# Fitting a nanobody to the helices of a PE family protein

The surface this nanobody covers is mostly helical, a spread of leucines and alanines mixed with polar side chains, including a glutamate and, near the end of the chain, an arginine. It belongs to a PE family protein from Micromonospora, and the sequence used here may be a single domain. Nothing here was tested at the bench: the structures and all effects on binding are computed.

Target sequence: MTEQSVLANLGQFEWDSTESVSYEVAIEAVSQAVAAITPLIATARQQDNDAAVAELINLRKQCIAARNELRPTDHQAIADATQHYRNLAEQLGRRAA

Starting nanobody: QVQLQESGGGLVQAGGSLRLSCAASGSTSNILTEGWYRQAPGKEREFVAAINIFAVTTYRDSVKGRFTISRDNAKNTVYLQMNSLKPEDTAVYYCAALDLAGGSFTDYWGQGTQVTVSS

The predicted pose of the binder on its target:
């Protein structure tokens, strides 16, 4: 019967909700680390510290690349990224204060 | 304050290898990145390699595949393994560290170690 309800068909196409939540948590952790780096670039520029600007720009690029490479089915990479990037954001915040 | 002390420089034949060491001491817990720069006579100091707090490495294009930077956290020491050395690698090699503490970035430098590559 090709006239099944749209709601029934939508249920068939849902992803594993636990896998999707874990993936979104890891993506957010990386994004928070990126957000922590961006104002530090401005601080390094205000201080005329070219080495710091270069290193922070490279670190941000590395974070963005890692976010782009992360896959919802790679559970170990998701767990590692979540822990790693939360720690990075926290460390940068402490050092900036 | 951070103090950086280089070692491992010397004279080597072209094609040879050297390993430079940079020992860090003092208030090292706020270092973000450590690395190596070099300066040949009459030239500007140039970047060679760096390693950040997450062990991500960056290299000058001309040394990629020949040089490897690494870190031993237990010894607070960064190494530069230099293979397939060429006469144009001849320079004084400086260790450098970038520190972020209290919202301020600080650069620290070692005294330099001479590397001479003979043909």
């Amino acid at each position: 019967m090709t006239e099944q309800s749209v709601l029934a068909n939508l249920g068939q196409f849902e992803w594993d909700s636990t896998e999707s939540v874990s993936y979104e948590v890891a993506i957010e952790a990386v994004s928070q680390a990126v957000a922590a780096i961006t104002p530090l670039i401005a601080t390094a520029r205000q201080q005329d510290n070219d080495a710091a600007v270069a290193e922070l720009i490279n670190l941000r690029k590395q974070c963005i690349a890692a976010r782009n490479e992360l896959r919802p089915t790679d559970h170990q990479a998701i767990a590692d990224a979540t822990q790693h990037y939360r720690n990075l954001a926290e460390q940068l915040g402490r050092r900036a204060a | 304050q951070v103090q950086l002390q280089e070692s491992g420089g010397g004279l080597v034949q072209a094609g040879g290898s050297l390993r430079l060491s940079c020992a860090a001491s003092g208030s090292t817990s706020n270092i973000l990145t450590e690395g190596w720069y070099r300066q040949a006579p009459g030239k500007e100091r140039e970047f060679v390699a760096a390693i950040n707090i997450f062990a991500v490495t960056t290299y000058r294009d001309s040394v990629k595949g020949r040089f490897t930077i690494s870190r031993d956290n237990a010894k607070n020491t960064v190494y530069l393994q230099m293979n397939s050395l060429k006469p144009e690698d001849t320079a004084v090699y400086y260790c450098a560290a970038l520190d972020l503490a209290g919202g301020s970035f600080t650069d620290y430098w070692g005294q330099g170690t001479q590397v001479t590559v003979s043909s």

Residues are numbered sequentially along each chain, without an antibody scheme. At the start, the nanobody's CDR1 loop meets target Glu55 and Arg95, CDR2 lies against target Gln62, His84 and Leu88, and CDR3 spans the region around target Gln47 and the chain's end. Each round mutates the best design so far, called the parent, and is compared with it.

## Round 1: Gly103Met

Gly103Met makes a far poorer predicted binder. This CDR3 glycine hydrogen-bonds through its backbone to target Gln47 and to the backbones of target Arg95 and Ala96. The mutant cannot be placed reliably on the target, but such a close approach plausibly leaves little room for a side chain.

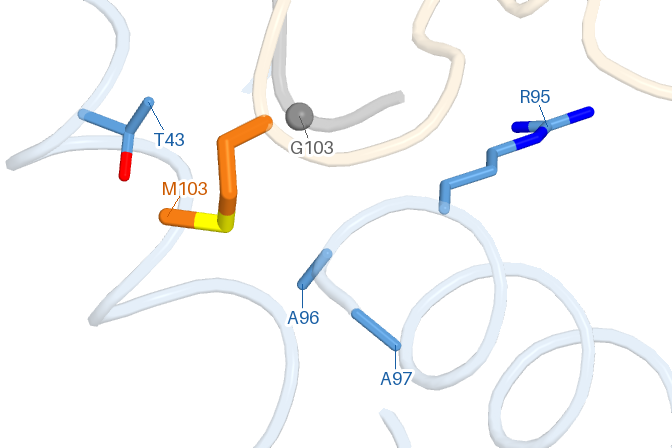
Gly103Met near target Thr43, Arg95, Ala96 and Ala97, with the old residue gray, the new one orange and the target's residues blue. Only one of the repeated predictions is pictured each time, with dashes for its possible hydrogen bonds; the text follows the consensus of the predictions, so the two can differ.

## Round 2: Phe54Leu

With Phe54Leu, predicted affinity increases. In CDR2, phenylalanine rests against target His84 and Leu88, whereas leucine meets target Leu59, His84 and Tyr85. Binder Ile53 also reaches target Leu59, and binder Asn30 replaces Ile31 in hydrogen-bonding to target Arg95. The smaller hydrophobic side chain may settle more easily between the helices, and it is carried forward.

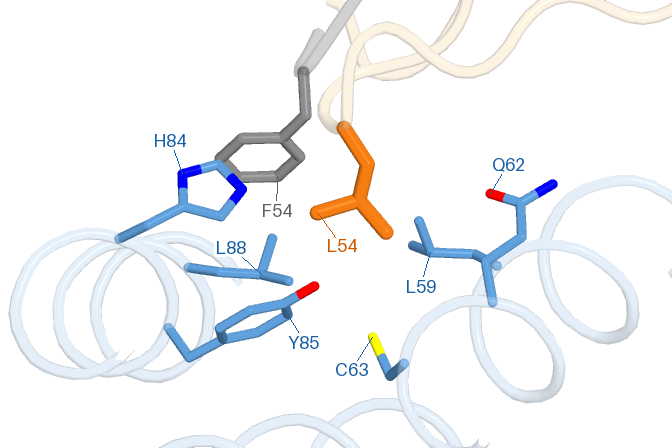
Phe54Leu among target Leu59, His84, Tyr85 and Leu88.

## Round 3: Asp107Thr

Asp107Thr leaves predicted affinity about the same. The CDR3 aspartate only grazes target Asn49, and threonine finds no lasting partner, so there seems little to lose. Binder Ile31 regains its backbone hydrogen bond to target Arg95 without evident benefit, and the parent stays.

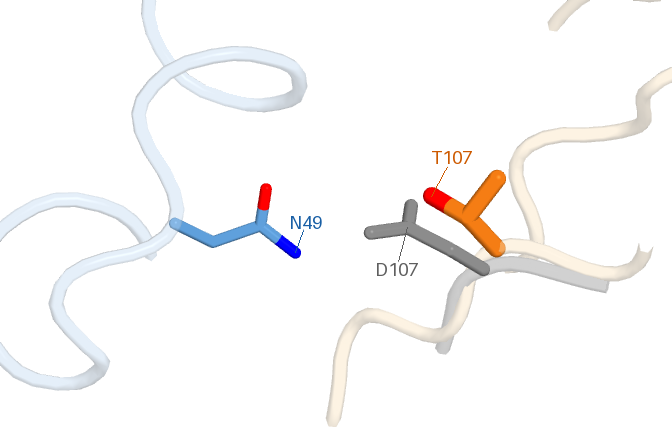
Asp107Thr beside target Asn49.

## Round 4: Asp107Asn

Asp107Asn ranks higher and becomes the parent. Asparagine turns the glancing contact with target Asn49 into a hydrogen bond, perhaps because its neutral amide can donate as well as accept. Elsewhere, a hydrogen bond to target Arg95 passes from binder Asn30 back to Ile31.

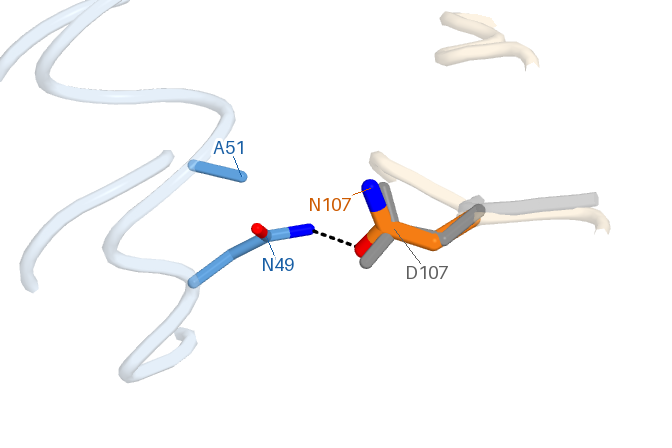
Asp107Asn with target Asn49 and Ala51.

## Round 5: Thr33Ser

Thr33Ser ranks about level with the parent and is set aside. Both versions of this CDR1 residue touch target Glu55 and hydrogen-bond to it, suggesting that threonine's extra methyl group adds little.

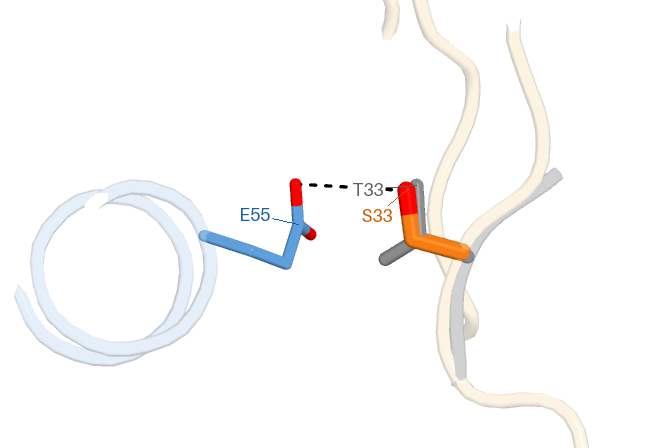
Thr33Ser next to target Glu55.

## Round 6: Leu32Phe

Leu32Phe brings a predicted loss. The CDR1 leucine brushes target Leu56, Leu92 and Arg95. Phenylalanine presses against target Leu56, Leu59 and Leu92, but binder Asn30 loses its packing against target Arg95. The ring may buy its hydrophobic contact by displacing the loop. Leucine stays.

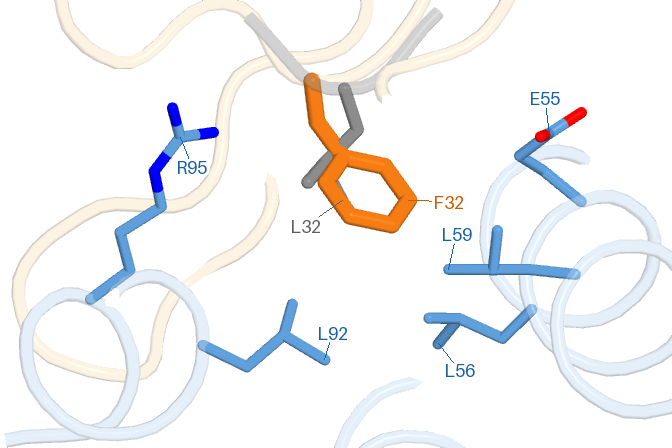
Leu32Phe among target Leu56, Leu59, Leu92 and Arg95.

## Round 7: Ser104Ile

Ser104Ile gives a better predicted binder and is kept. Serine and isoleucine at this CDR3 position both just skim target Gln47, so the contacts do not explain the gain.

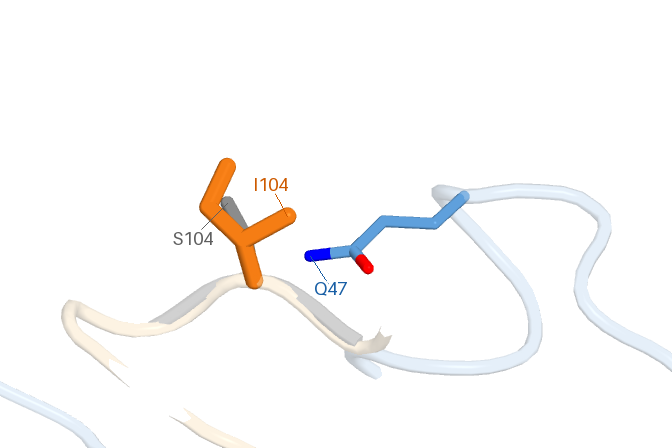
Ser104Ile near target Gln47.

## Round 8: Thr33Ser + Val56Gly

Predicted affinity increases with Thr33Ser + Val56Gly, and both join the parent. Binder Thr33 was by now only resting against target Glu55, and serine adds a hydrogen bond. In CDR2, glycine gives up most of valine's contact with target Gln62, while binder Asn52 gains contact with target Leu59.

Removing the valine may let CDR2 reseat. Thr33Ser alone was neutral, but on an earlier parent, and Val56Gly is untested alone, so the credit stays with the pair.

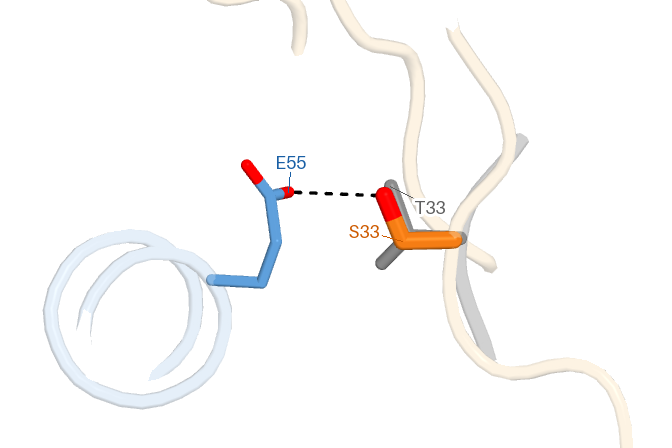
Thr33Ser, one of the paired mutations, with target Glu55.

## Round 9: Leu32Asp

Leu32Asp ranks far lower and is dropped. Leucine in this parent lies against target Arg95. Aspartate forms a salt bridge with that arginine, while binder Asn107 loses its hydrogen bond to target Asn49. The ion pair probably cannot repay the cost of putting a charge beside the target's leucines.

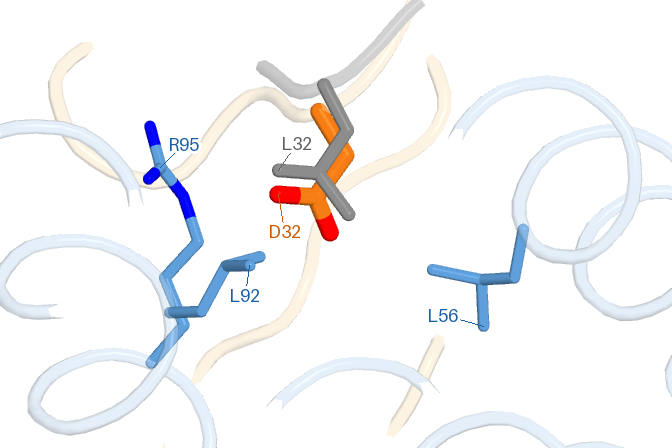
Leu32Asp with target Leu56, Leu92 and Arg95.

## Round 10: Phe105Val

Phe105Val causes a large predicted loss. The CDR3 ring nestles among target Leu40, Thr43, Ala44, Ala52 and Leu56. Valine keeps the backbone hydrogen bond to target Gln47 but reaches only Leu40 in that patch, presumably leaving it underfilled. CDR1 also shifts from target Arg95 toward Gln91 and Leu92. Phenylalanine remains.

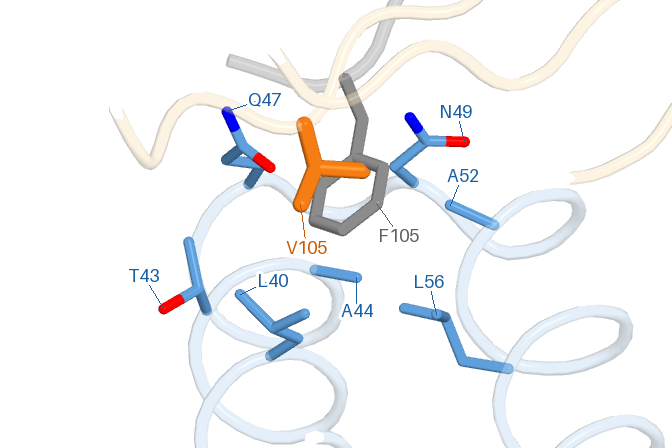
Phe105Val among target Leu40, Thr43, Ala44, Gln47, Ala52 and Leu56.

## Round 11: Ile53Leu

Ile53Leu makes no appreciable difference to predicted affinity, so the parent stands. Either CDR2 side chain leans on target Leu88, which appears to accept both hydrophobic shapes.

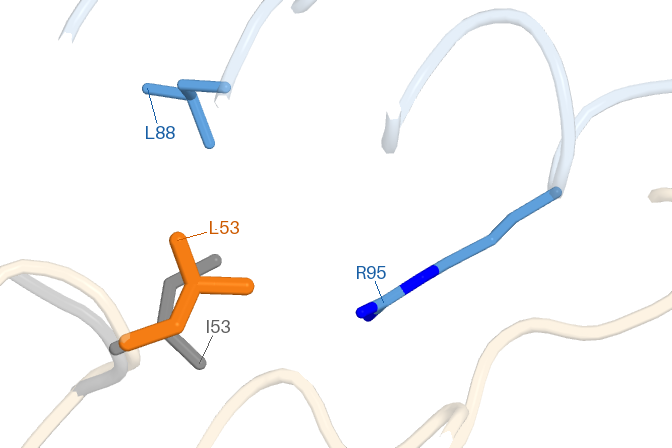
Ile53Leu near target Leu88 and Arg95.

## Round 12: Ile53Arg

With Ile53Arg, predicted affinity decreases. Arginine gives up the contact with target Leu88 and brings a positive charge close to target Arg95, where repulsion is likely. Binder Ser33 also loses its hydrogen bond to target Glu55. Isoleucine is retained.

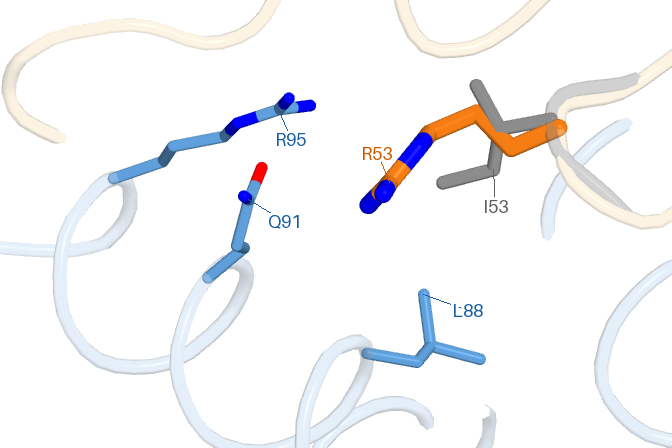
Ile53Arg with target Leu88, Gln91 and Arg95.

## Round 13: Gly103Met

Gly103Met, repeated on the current parent, ranks lower, though less severely than before. Methionine keeps the backbone hydrogen bond to target Gln47 and touches target Ala96, but loses glycine's bond to the backbone of target Arg95. This again suggests that bulk hinders the chains' close approach, and glycine stays.

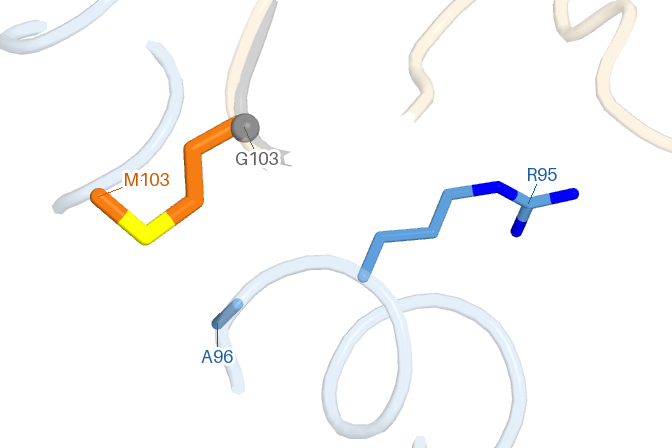
Gly103Met beside target Arg95 and Ala96.

## Round 14: Ala101Gln

Ala101Gln is about as good a predicted binder as the parent and is not adopted. Both CDR3 residues make only faint contact with target Arg95, and the longer side chain finds no new partner.

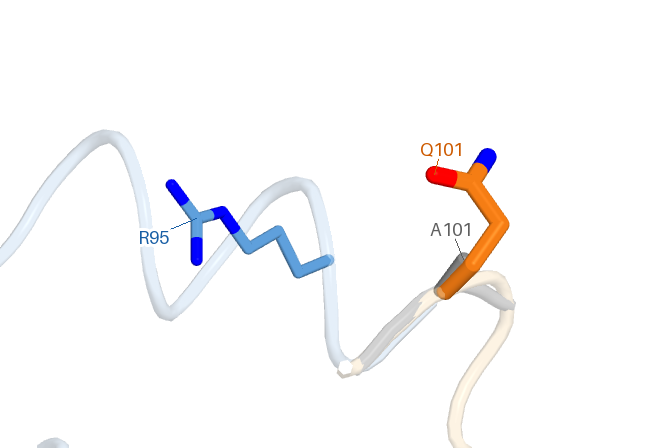
Ala101Gln near target Arg95.

## Round 15: Asn52Lys + Asn107His

Predicted affinity decreases sharply with Asn52Lys + Asn107His, and neither is kept. In CDR2, Asn52 touches target Leu59 and hydrogen-bonds to target Gln62. Lysine trades that bond for one to target Asn58 and a salt bridge with target Glu55. Histidine contacts target Ala51 but forfeits the hydrogen bond to target Asn49.

Despite some new contacts elsewhere, binder Ile53 and Leu54 slip off target Leu88 and Leu59, respectively. That disruption may outweigh the additions, though neither mutation can be blamed separately.

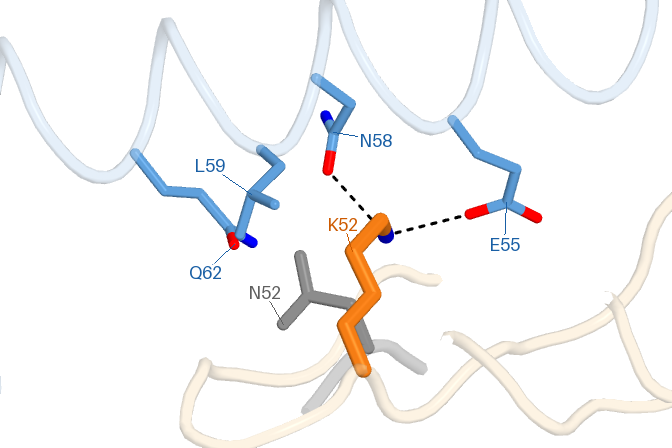
Asn52Lys among target Glu55, Asn58, Leu59 and Gln62.

## Round 16: Ser29Tyr

Ser29Tyr leaves the ranking essentially unchanged, and serine stays. Its CDR1 backbone hydrogen-bonds to target Arg95, whereas tyrosine scarcely reaches that residue, so this particular bond seems dispensable.

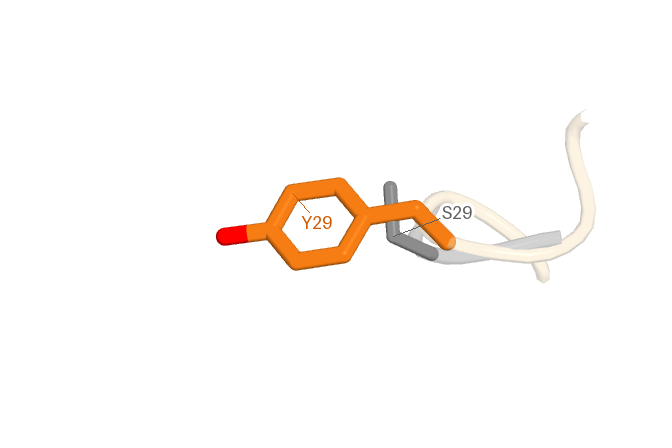
Ser29Tyr, with no target residue close enough to draw.

## The resulting nanobody

The best design comes from round 8 and carries Thr33Ser + Phe54Leu + Val56Gly + Ser104Ile + Asp107Asn. It is a far better predicted binder than the start, with a confidently modelled interface.

Final sequence: QVQLQESGGGLVQAGGSLRLSCAASGSTSNILSEGWYRQAPGKEREFVAAINILAGTTYRDSVKGRFTISRDNAKNTVYLQMNSLKPEDTAVYYCAALDLAGGIFTNYWGQGTQVTVSS

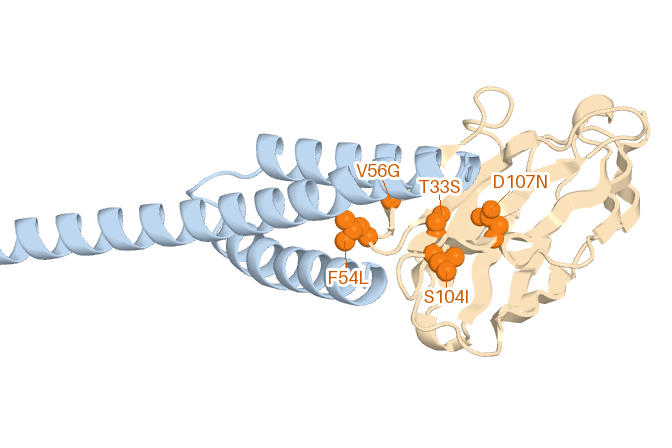
The whole final complex, with the target pale blue, the nanobody pale orange and side chains that differ from the start as orange spheres.

## What this target wants

In CDR3, the predictions favor a large hydrophobic side chain, Phe105, over the patch around target Leu40 and Leu56, and glycine at 103 beside the backbone of target Arg95. They also favor a neutral amide at binder position 107, facing target Asn49, and isoleucine at 104, for reasons the contacts leave open.

In CDR1 and CDR2, they favor medium-sized aliphatic residues: leucine at 32 and 54, and isoleucine or leucine at 53. A small hydroxyl side chain at binder position 33 suits target Glu55, with Ser33 and Gly56 favored as a pair, while binder Asn52 meets target Gln62. Binder positions 29 and 101 tolerate the larger residues tried.

The predictions argue against bulk at binder position 103, a small residue at 105, a ring or negative charge at 32, a positive charge at 53, and Lys52 combined with His107. Both variants that add a salt bridge rank far lower, so preserving the existing fit looks more useful here than pairing up charges.